# Minibinder mutations against a Bacillaceae DUF2019 domain-containing protein

Target sequence: MKNEKALLDYISLARTYSDSQERGDFTKSNKAADRLRNMMKKIQSDPLMAKQMIDSLMTHTDPNVLTWTSILAFDMNYRKKEFAHILKSIAKDKSIGMQQLEAEMVLKEIYHIHFLSKH

Starting binder sequence: NQKIKNGIEIAFNALGYLRETQFNKIKNIEDEEEREREYEKLAERMMEAVAMVADYQGFSEEEKEEAKEKAKALLEIAKEGGEFDVPELKEAA

Backbone model:
């Protein structure tokens, strides 16, 4: 099965996206995001593979990997309550900057959960 | 303005996959009035995402409104062209 390579590529792209964005290298960040979106479309075309990848990625510790995966999980209608919990935990950590905001944005705009935030 | 472009790109990247999927479903709606209502809802959600990024990055109210208007304009271009990806978001300066 090709899941190992796909998982590693997915994680690498998610890390490139956030690292580049933090450095202000938006050209590189946008390219990583484009590649991630294309990979997510390919993964979604095989629902069994998609669910297996989501299960594996759900155990990852990188907030950016988890947030990107939560979007795929929502689109697949798969384990959404568990990802909402994960997103809330990420959104509570104000010390991680943009990763906190992105989790809060996904909660509000995709999951339609109003996470209470001071200001 | 690079600040506003960056803010729009962040919002589009974070939500773009799902919103692209919704865009493709909307364009296949047969009823024209329903299709237009769904496009308006999509535009509002993307403008709200842009506003969240603008607030986080400390945009002035004028910059925030400009970013929202540009995001809406980009979605109108996508609607006319039939594809979610627009050249203005993909061009490197």
């Amino acid at each position: 099965m090709k899941n190992e390579k796909a998982l590693l590529d997915y994680i690498s792209l998610a890390r490139t996206y956030s690292d580049s964005q933090e450095r202000g290298d938006f050209t590189k960040s946008n390219k990583a995001a484009d590649r991630l979106r294309n990979m997510m479309k390919k993964i979604q075309s095989d629902p069994l593979m998609a669910k297996q990848m989501i299960d594996s990625l759900m155990t990852h510790t990188d907030p950016n990997v988890l947030t990107w995966t939560s979007i795929l999980a929502f689109d697949m209608n798969y384990r959404k309550k568990e990802f909402a919990h994960i997103l809330k935990s990420i959104a509570k950590d104000k010390s991680i900057g943009m990763q906190q905001l992105e989790a809060e944005m996904v909660l509000k705009e995709i999951y339609h959960i109003h996470f209470l935030s001071k200001h | 303005n690079q600040k506003i472009k960056n803010g729009i790109e962040i919002a589009f990247n974070a939500l773009g996959y799902l919103r692209e999927t919704q865009f493709n479903k909307i364009k296949n709606i047969e009823d024209e009035e329903e299709r237009e209502r769904e496009y308006e809802k999509l535009a509002e959600r993307m403008m709200e995402a842009v506003a969240m990024v603008a607030d986080y990055q400390g945009f002035s109210e004028e910059e925030k409104e400009e970013a929202k208007e540009k995001a809406k304009a980009l979605l109108e271009i996508a609607k006319e062209g039939g594809e979610f990806d627009v050249p203005e978001l993909k061009e490197a300066a």

All structures and binding outcomes here came from computation, and none was measured experimentally.

## Step 1: Y17F and E20L

Together, Y17F and E20L in binder helix 1 gave a much poorer predicted binder than the starting baseline. Binder Y17 had packed against target R37, M40, K41, I71 and D75, hydrogen bonding to target Q44 and D75, while binder E20 formed a salt bridge with target K41. The mutations removed the hydroxyl and the charge, and the variant could not be placed reliably. Either loss may have mattered.

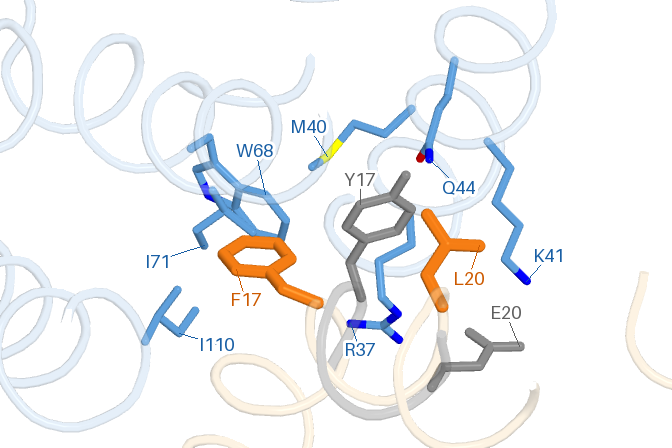
Y17F and E20L overlaid on the earlier pose near target R37, M40, K41 and Q44, with old side chains gray, new ones orange and target residues blue. The close-ups each come from a single predicted structure, whose polar contacts are dashed; the discussion ignores those that don't recur across predictions.

## Step 2: Y17Q

Y17Q was predicted to be harmful. No dependable pose emerged. Glutamine can hydrogen bond, but probably could not replace the broad ring lying against target M40 and I71.

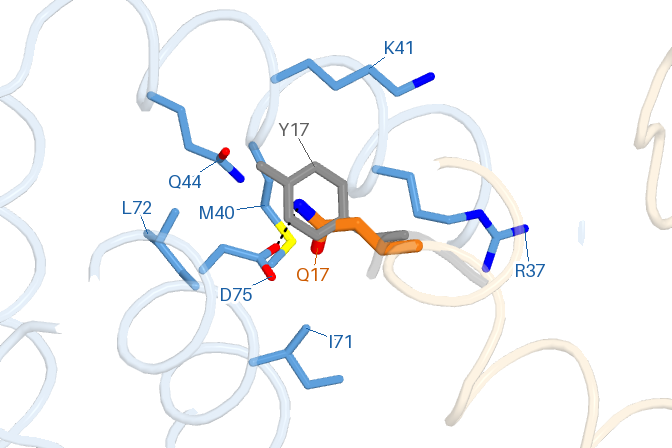
Y17Q beside target M40, Q44, I71 and D75.

## Step 3: L18I and Q22E

With L18I and Q22E, the design was far more likely to bind, by the model, and became the baseline. In helix 1, binder L18 had packed against target F74 and I110, whereas I18 met target I71, D75 and I110. Branching nearer the backbone may have suited this largely nonpolar patch. Binder position 22 made no consistent contact before or after, though this step could not separate the mutations.

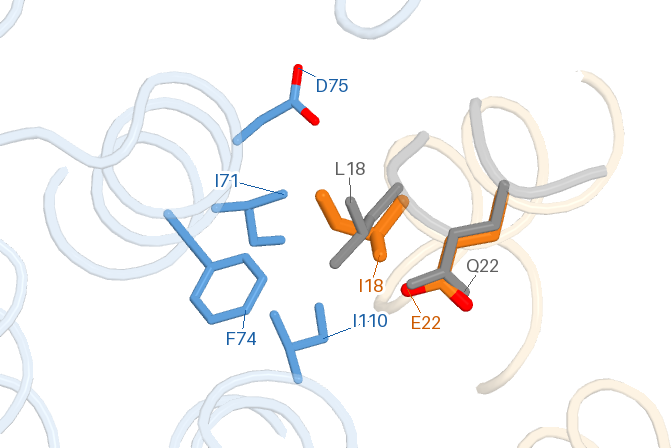
L18I and Q22E with target I71, F74, D75 and I110.

## Step 4: Y17W and Y56P

The combination of Y17W and Y56P was predicted to be very harmful. Binder Y56, in helix 2, had rested on target G97, M98 and L101 and hydrogen bonded to the M98 backbone. The variant had no trustworthy pose. Proline could have distorted that helix, or tryptophan could have crowded the site around target M40 and I71.

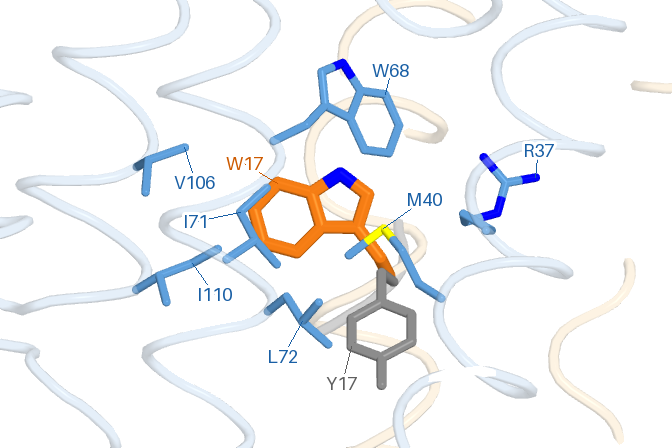
Y17W overlaid on the earlier pose among target R37, M40, W68 and I71.

## Step 5: G16P and V53A

G16P with V53A made a far poorer predicted binder. Binder G16 had only grazed target R37, and binder V53 had packed on target M105. Placement became uncertain, perhaps because proline disrupted helix 1 or because alanine offered the methionine too little surface.

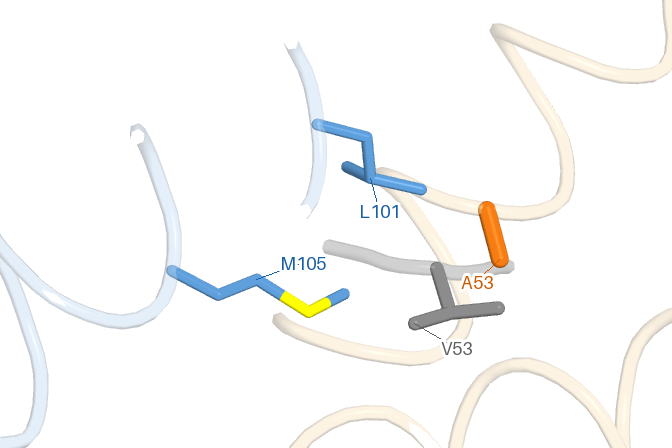
V53A near target L101 and M105.

## Step 6: Y56F

By the model, Y56F left the design less likely to bind. The ring still lay on target G97, M98 and L101, but the hydrogen bond to the M98 backbone disappeared, suggesting that the hydroxyl helped anchor helix 2. Elsewhere, binder L15 lost target V106, and binder R45 gained a salt bridge with target E109.

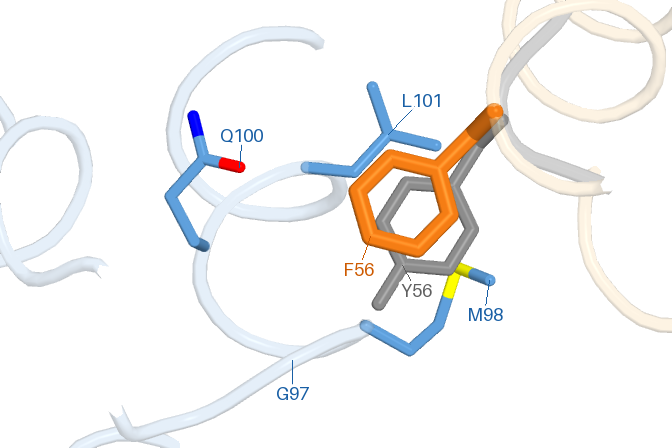
Y56F against target G97, M98 and L101.

## Step 7: M52L

M52L was predicted to do substantial harm. Binder M52 had reached from helix 2 across target L101, E104 and M105, while the shorter, branched leucine kept only L101. Binder L15 also lost target V106 and I110, and binder Y17 lost target M40, despite new contacts from binder N13, A14 and R45. Methionine's reach and flexibility probably helped seat both helices.

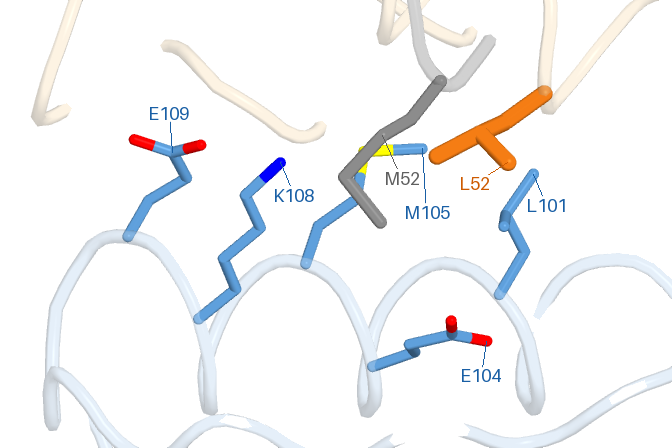
M52L alongside target L101, E104 and M105.

## Step 8: Y17D

A much poorer predicted binder resulted from Y17D. No reliable pose was found. Aspartate removed the ring's packing and would have brought negative charge near target D75, a plausible penalty even with target R37 and K41 nearby.

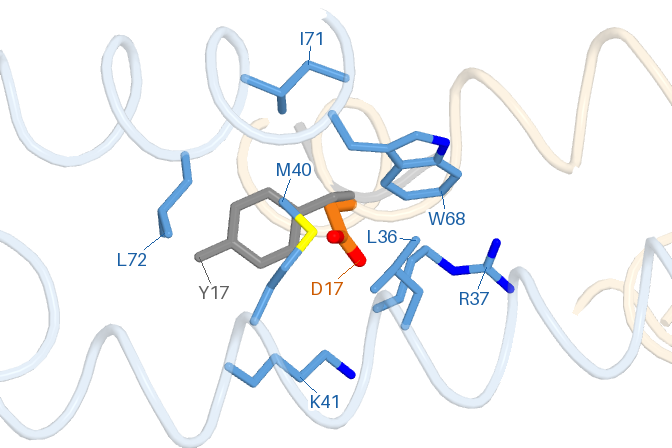
Y17D overlaid on the earlier pose near target R37, M40, K41 and I71.

## Step 9: A14D and E20Y

A14D plus E20Y made binding far less likely, by the model. In helix 1, binder A14 had packed against target E102, where aspartate would risk repulsion. Tyrosine could not preserve binder E20's salt bridge to target K41. With the pose uncertain, both explanations remained open.

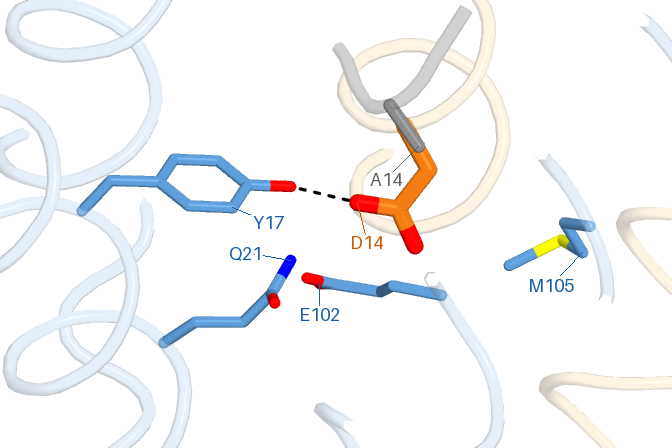
A14D near target Y17, Q21, E102 and M105.

## Step 10: E48P

The prediction for E48P was strongly harmful. Binder E48 had packed against target K108 and E109, forming a salt bridge with the former while sitting near the latter's like charge. Proline left the model unsure of the pose, probably by removing the bridge, straining helix 2, or both.

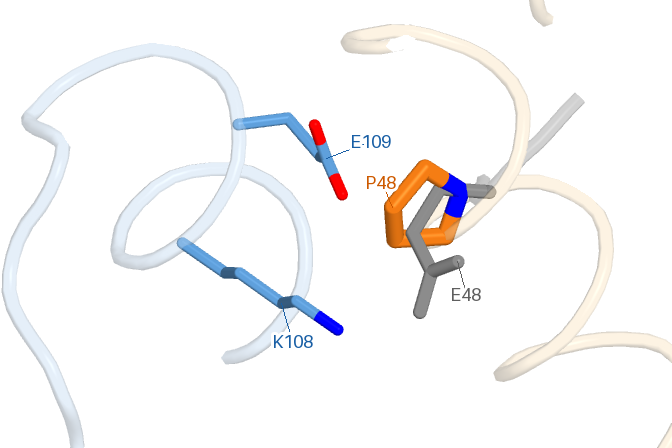
E48P overlaid on the earlier pose beside target K108 and E109.

## Step 11: I10A

I10A produced a far poorer predicted binder. Binder I10, early in helix 1, had nestled against target Q21, F26 and M98. The variant lacked a convincing pose, suggesting that a methyl group was too small for this mostly hydrophobic spot.

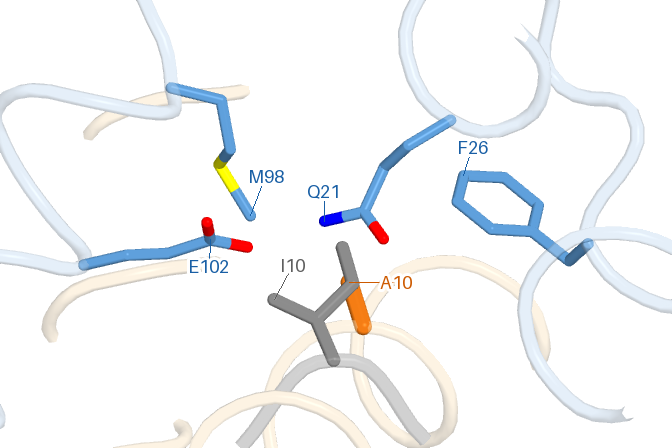
I10A facing target Q21, F26 and M98.

## Step 12: I8V

I8V was predicted to be helpful and joined the baseline. Neither side chain at this helix 1 position touched the target consistently, so contacts did not explain the gain.

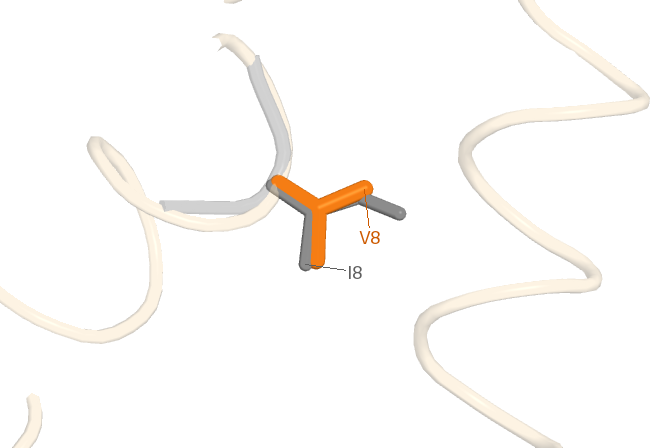
I8V, with no target residue close enough to draw.

## Step 13: N6M and E48Y

The design carrying N6M and E48Y was much less likely to bind, by the model. Binder N6 had packed on target F26, and binder E48 had paired with target K108. No pose was dependable. Losing that salt bridge would fit the E48P result, but the methionine could also have contributed.

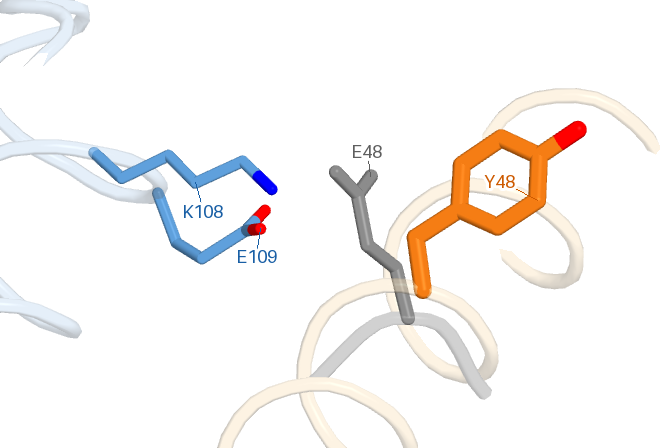
E48Y overlaid on the earlier pose next to target K108 and E109.

## Step 14: I18L

Restoring leucine with I18L was predicted to be very harmful. Binder I18 had touched target I71 and I110, whereas leucine reached only I110. Binder E9 also stopped packing on target N30, while binder R45 gained a hydrogen bond to the target E109 backbone. Because binder E22 stayed in place, this isolated a preference for isoleucine, possibly through its contact with target I71.

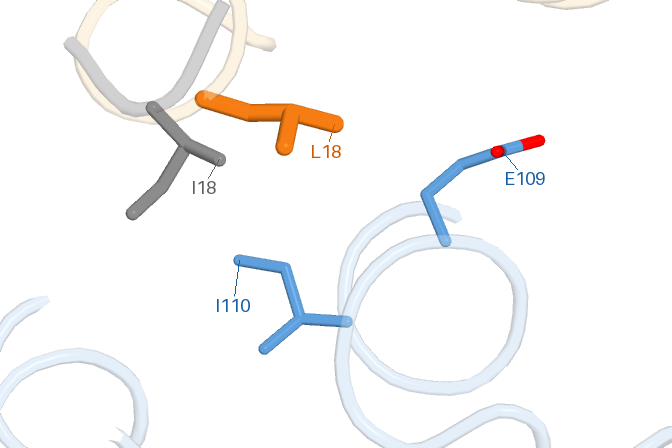
I18L near target E109 and I110, with the old binder overlaid on the new pose.

## Step 15: R19W

R19W yielded a much better predicted binder, which became the baseline. Binder R19, in helix 1, had formed a salt bridge with target E109 and hydrogen bonded to its backbone. Tryptophan merely brushed that residue. Binder R45 now packed and formed a salt bridge there, and binder E22 reached target I113. Meanwhile, binder L15 and I18 lost target I110, and binder E20 lost a bridge to target R37.

The benefit may have come from this rearrangement. The R45 bridge alone seemed insufficient, having also appeared with Y56F and M52L.

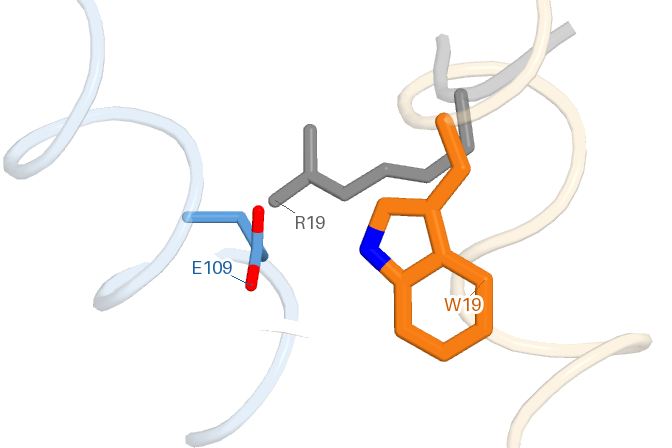
R19W beside target E109.

## Step 16: Y17F and P87I

Y17F with P87I was predicted to be harmless but no help, so the baseline stayed. Binder F17 kept tyrosine's packing against target R37, M40, K41, I71 and D75, without the hydrogen bond to D75. In binder helix 4, isoleucine packed on target D34 as proline had.

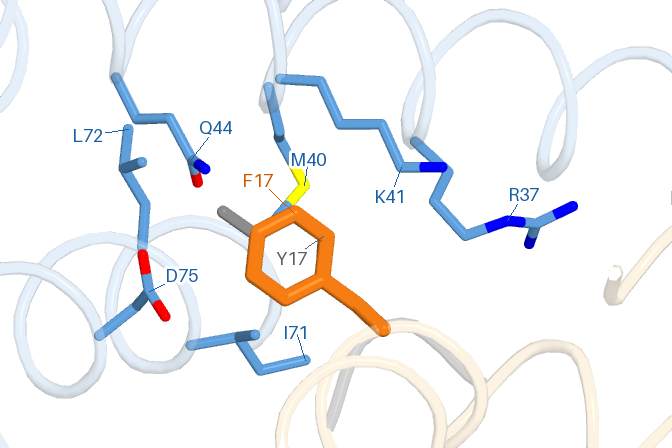
Y17F among target R37, M40, K41, I71 and D75.

## Step 17: Y17F

Alone, Y17F was about as likely to bind as the baseline, by the model, and was not kept. The ring retained its packing except against target K41 and gave up the hydrogen bond to target D75. It apparently mattered more than the hydroxyl. This cast suspicion on E20L in step 1, although that earlier baseline also had a hydrogen bond from binder Y17 to target Q44.

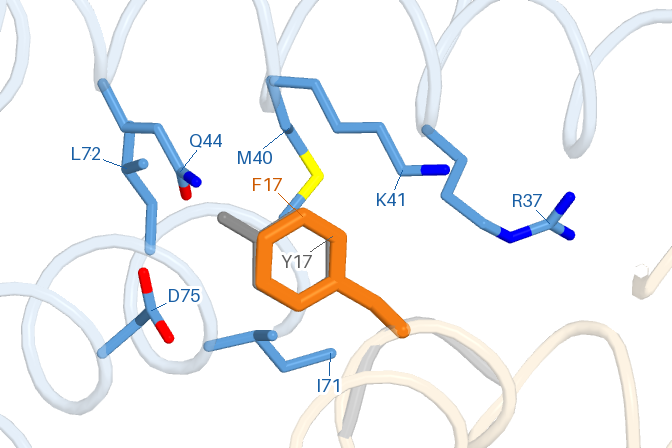
Y17F with target R37, M40, I71 and D75.

## Step 18: W19Y

W19Y was predicted to be neutral, and tryptophan stayed. Both rings made only glancing contact with target E109, suggesting that nothing specific to tryptophan was needed.

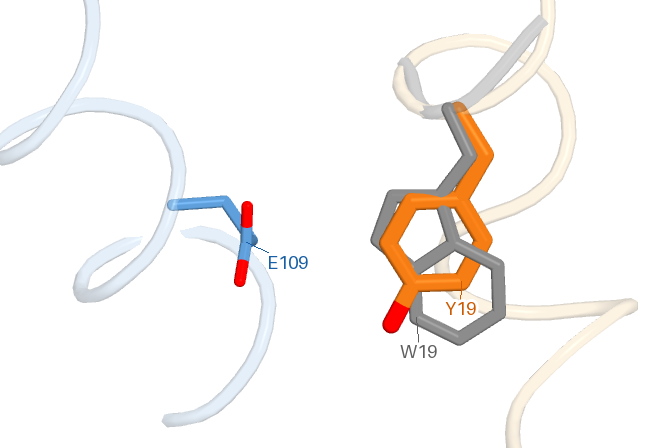
W19Y next to target E109.

## Final design and target preferences

The best design came from step 15 and carried I8V, L18I, R19W and Q22E. It was a far better predicted binder than the start, with a confidently modelled interface.

Final binder sequence: NQKIKNGVEIAFNALGYIWETEFNKIKNIEDEEEREREYEKLAERMMEAVAMVADYQGFSEEEKEEAKEKAKALLEIAKEGGEFDVPELKEAA

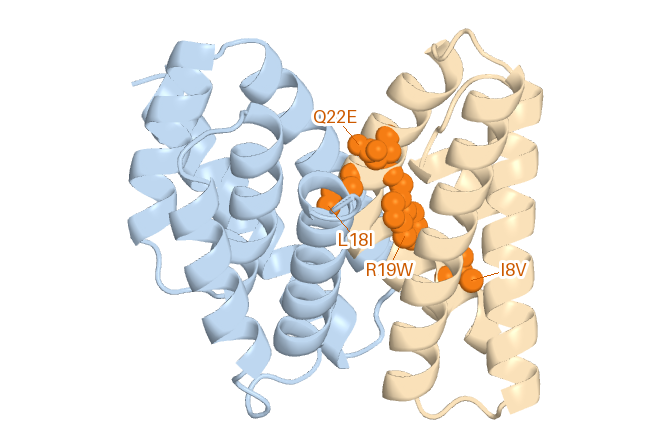
The final complex, with the target pale blue, the binder pale orange and side chains differing from the start as orange spheres.

On binder helix 1, the predictions favored a sizeable hydrophobic side chain at 10 against target F26 and M98, tyrosine or phenylalanine at 17 against target M40 and I71, and isoleucine at 18 beside target I71. Tryptophan or tyrosine suited position 19, and valine outperformed isoleucine at 8, though neither preference reflected strong direct contact. On helix 2, they favored methionine at 52 across target L101, E104 and M105, and tyrosine at 56 for its hydrogen bond to the target M98 backbone.

Binder E20 and E48, paired with target K41 and K108, appeared worth keeping, although their replacements came with other mutations or introduced proline. The predictions argued against shrinking binder position 10, putting glutamine or aspartate at 17, using leucine at 18 or 52, and removing the hydroxyl at 56. Every variant that placed proline in either of these helices was also a much poorer predicted binder.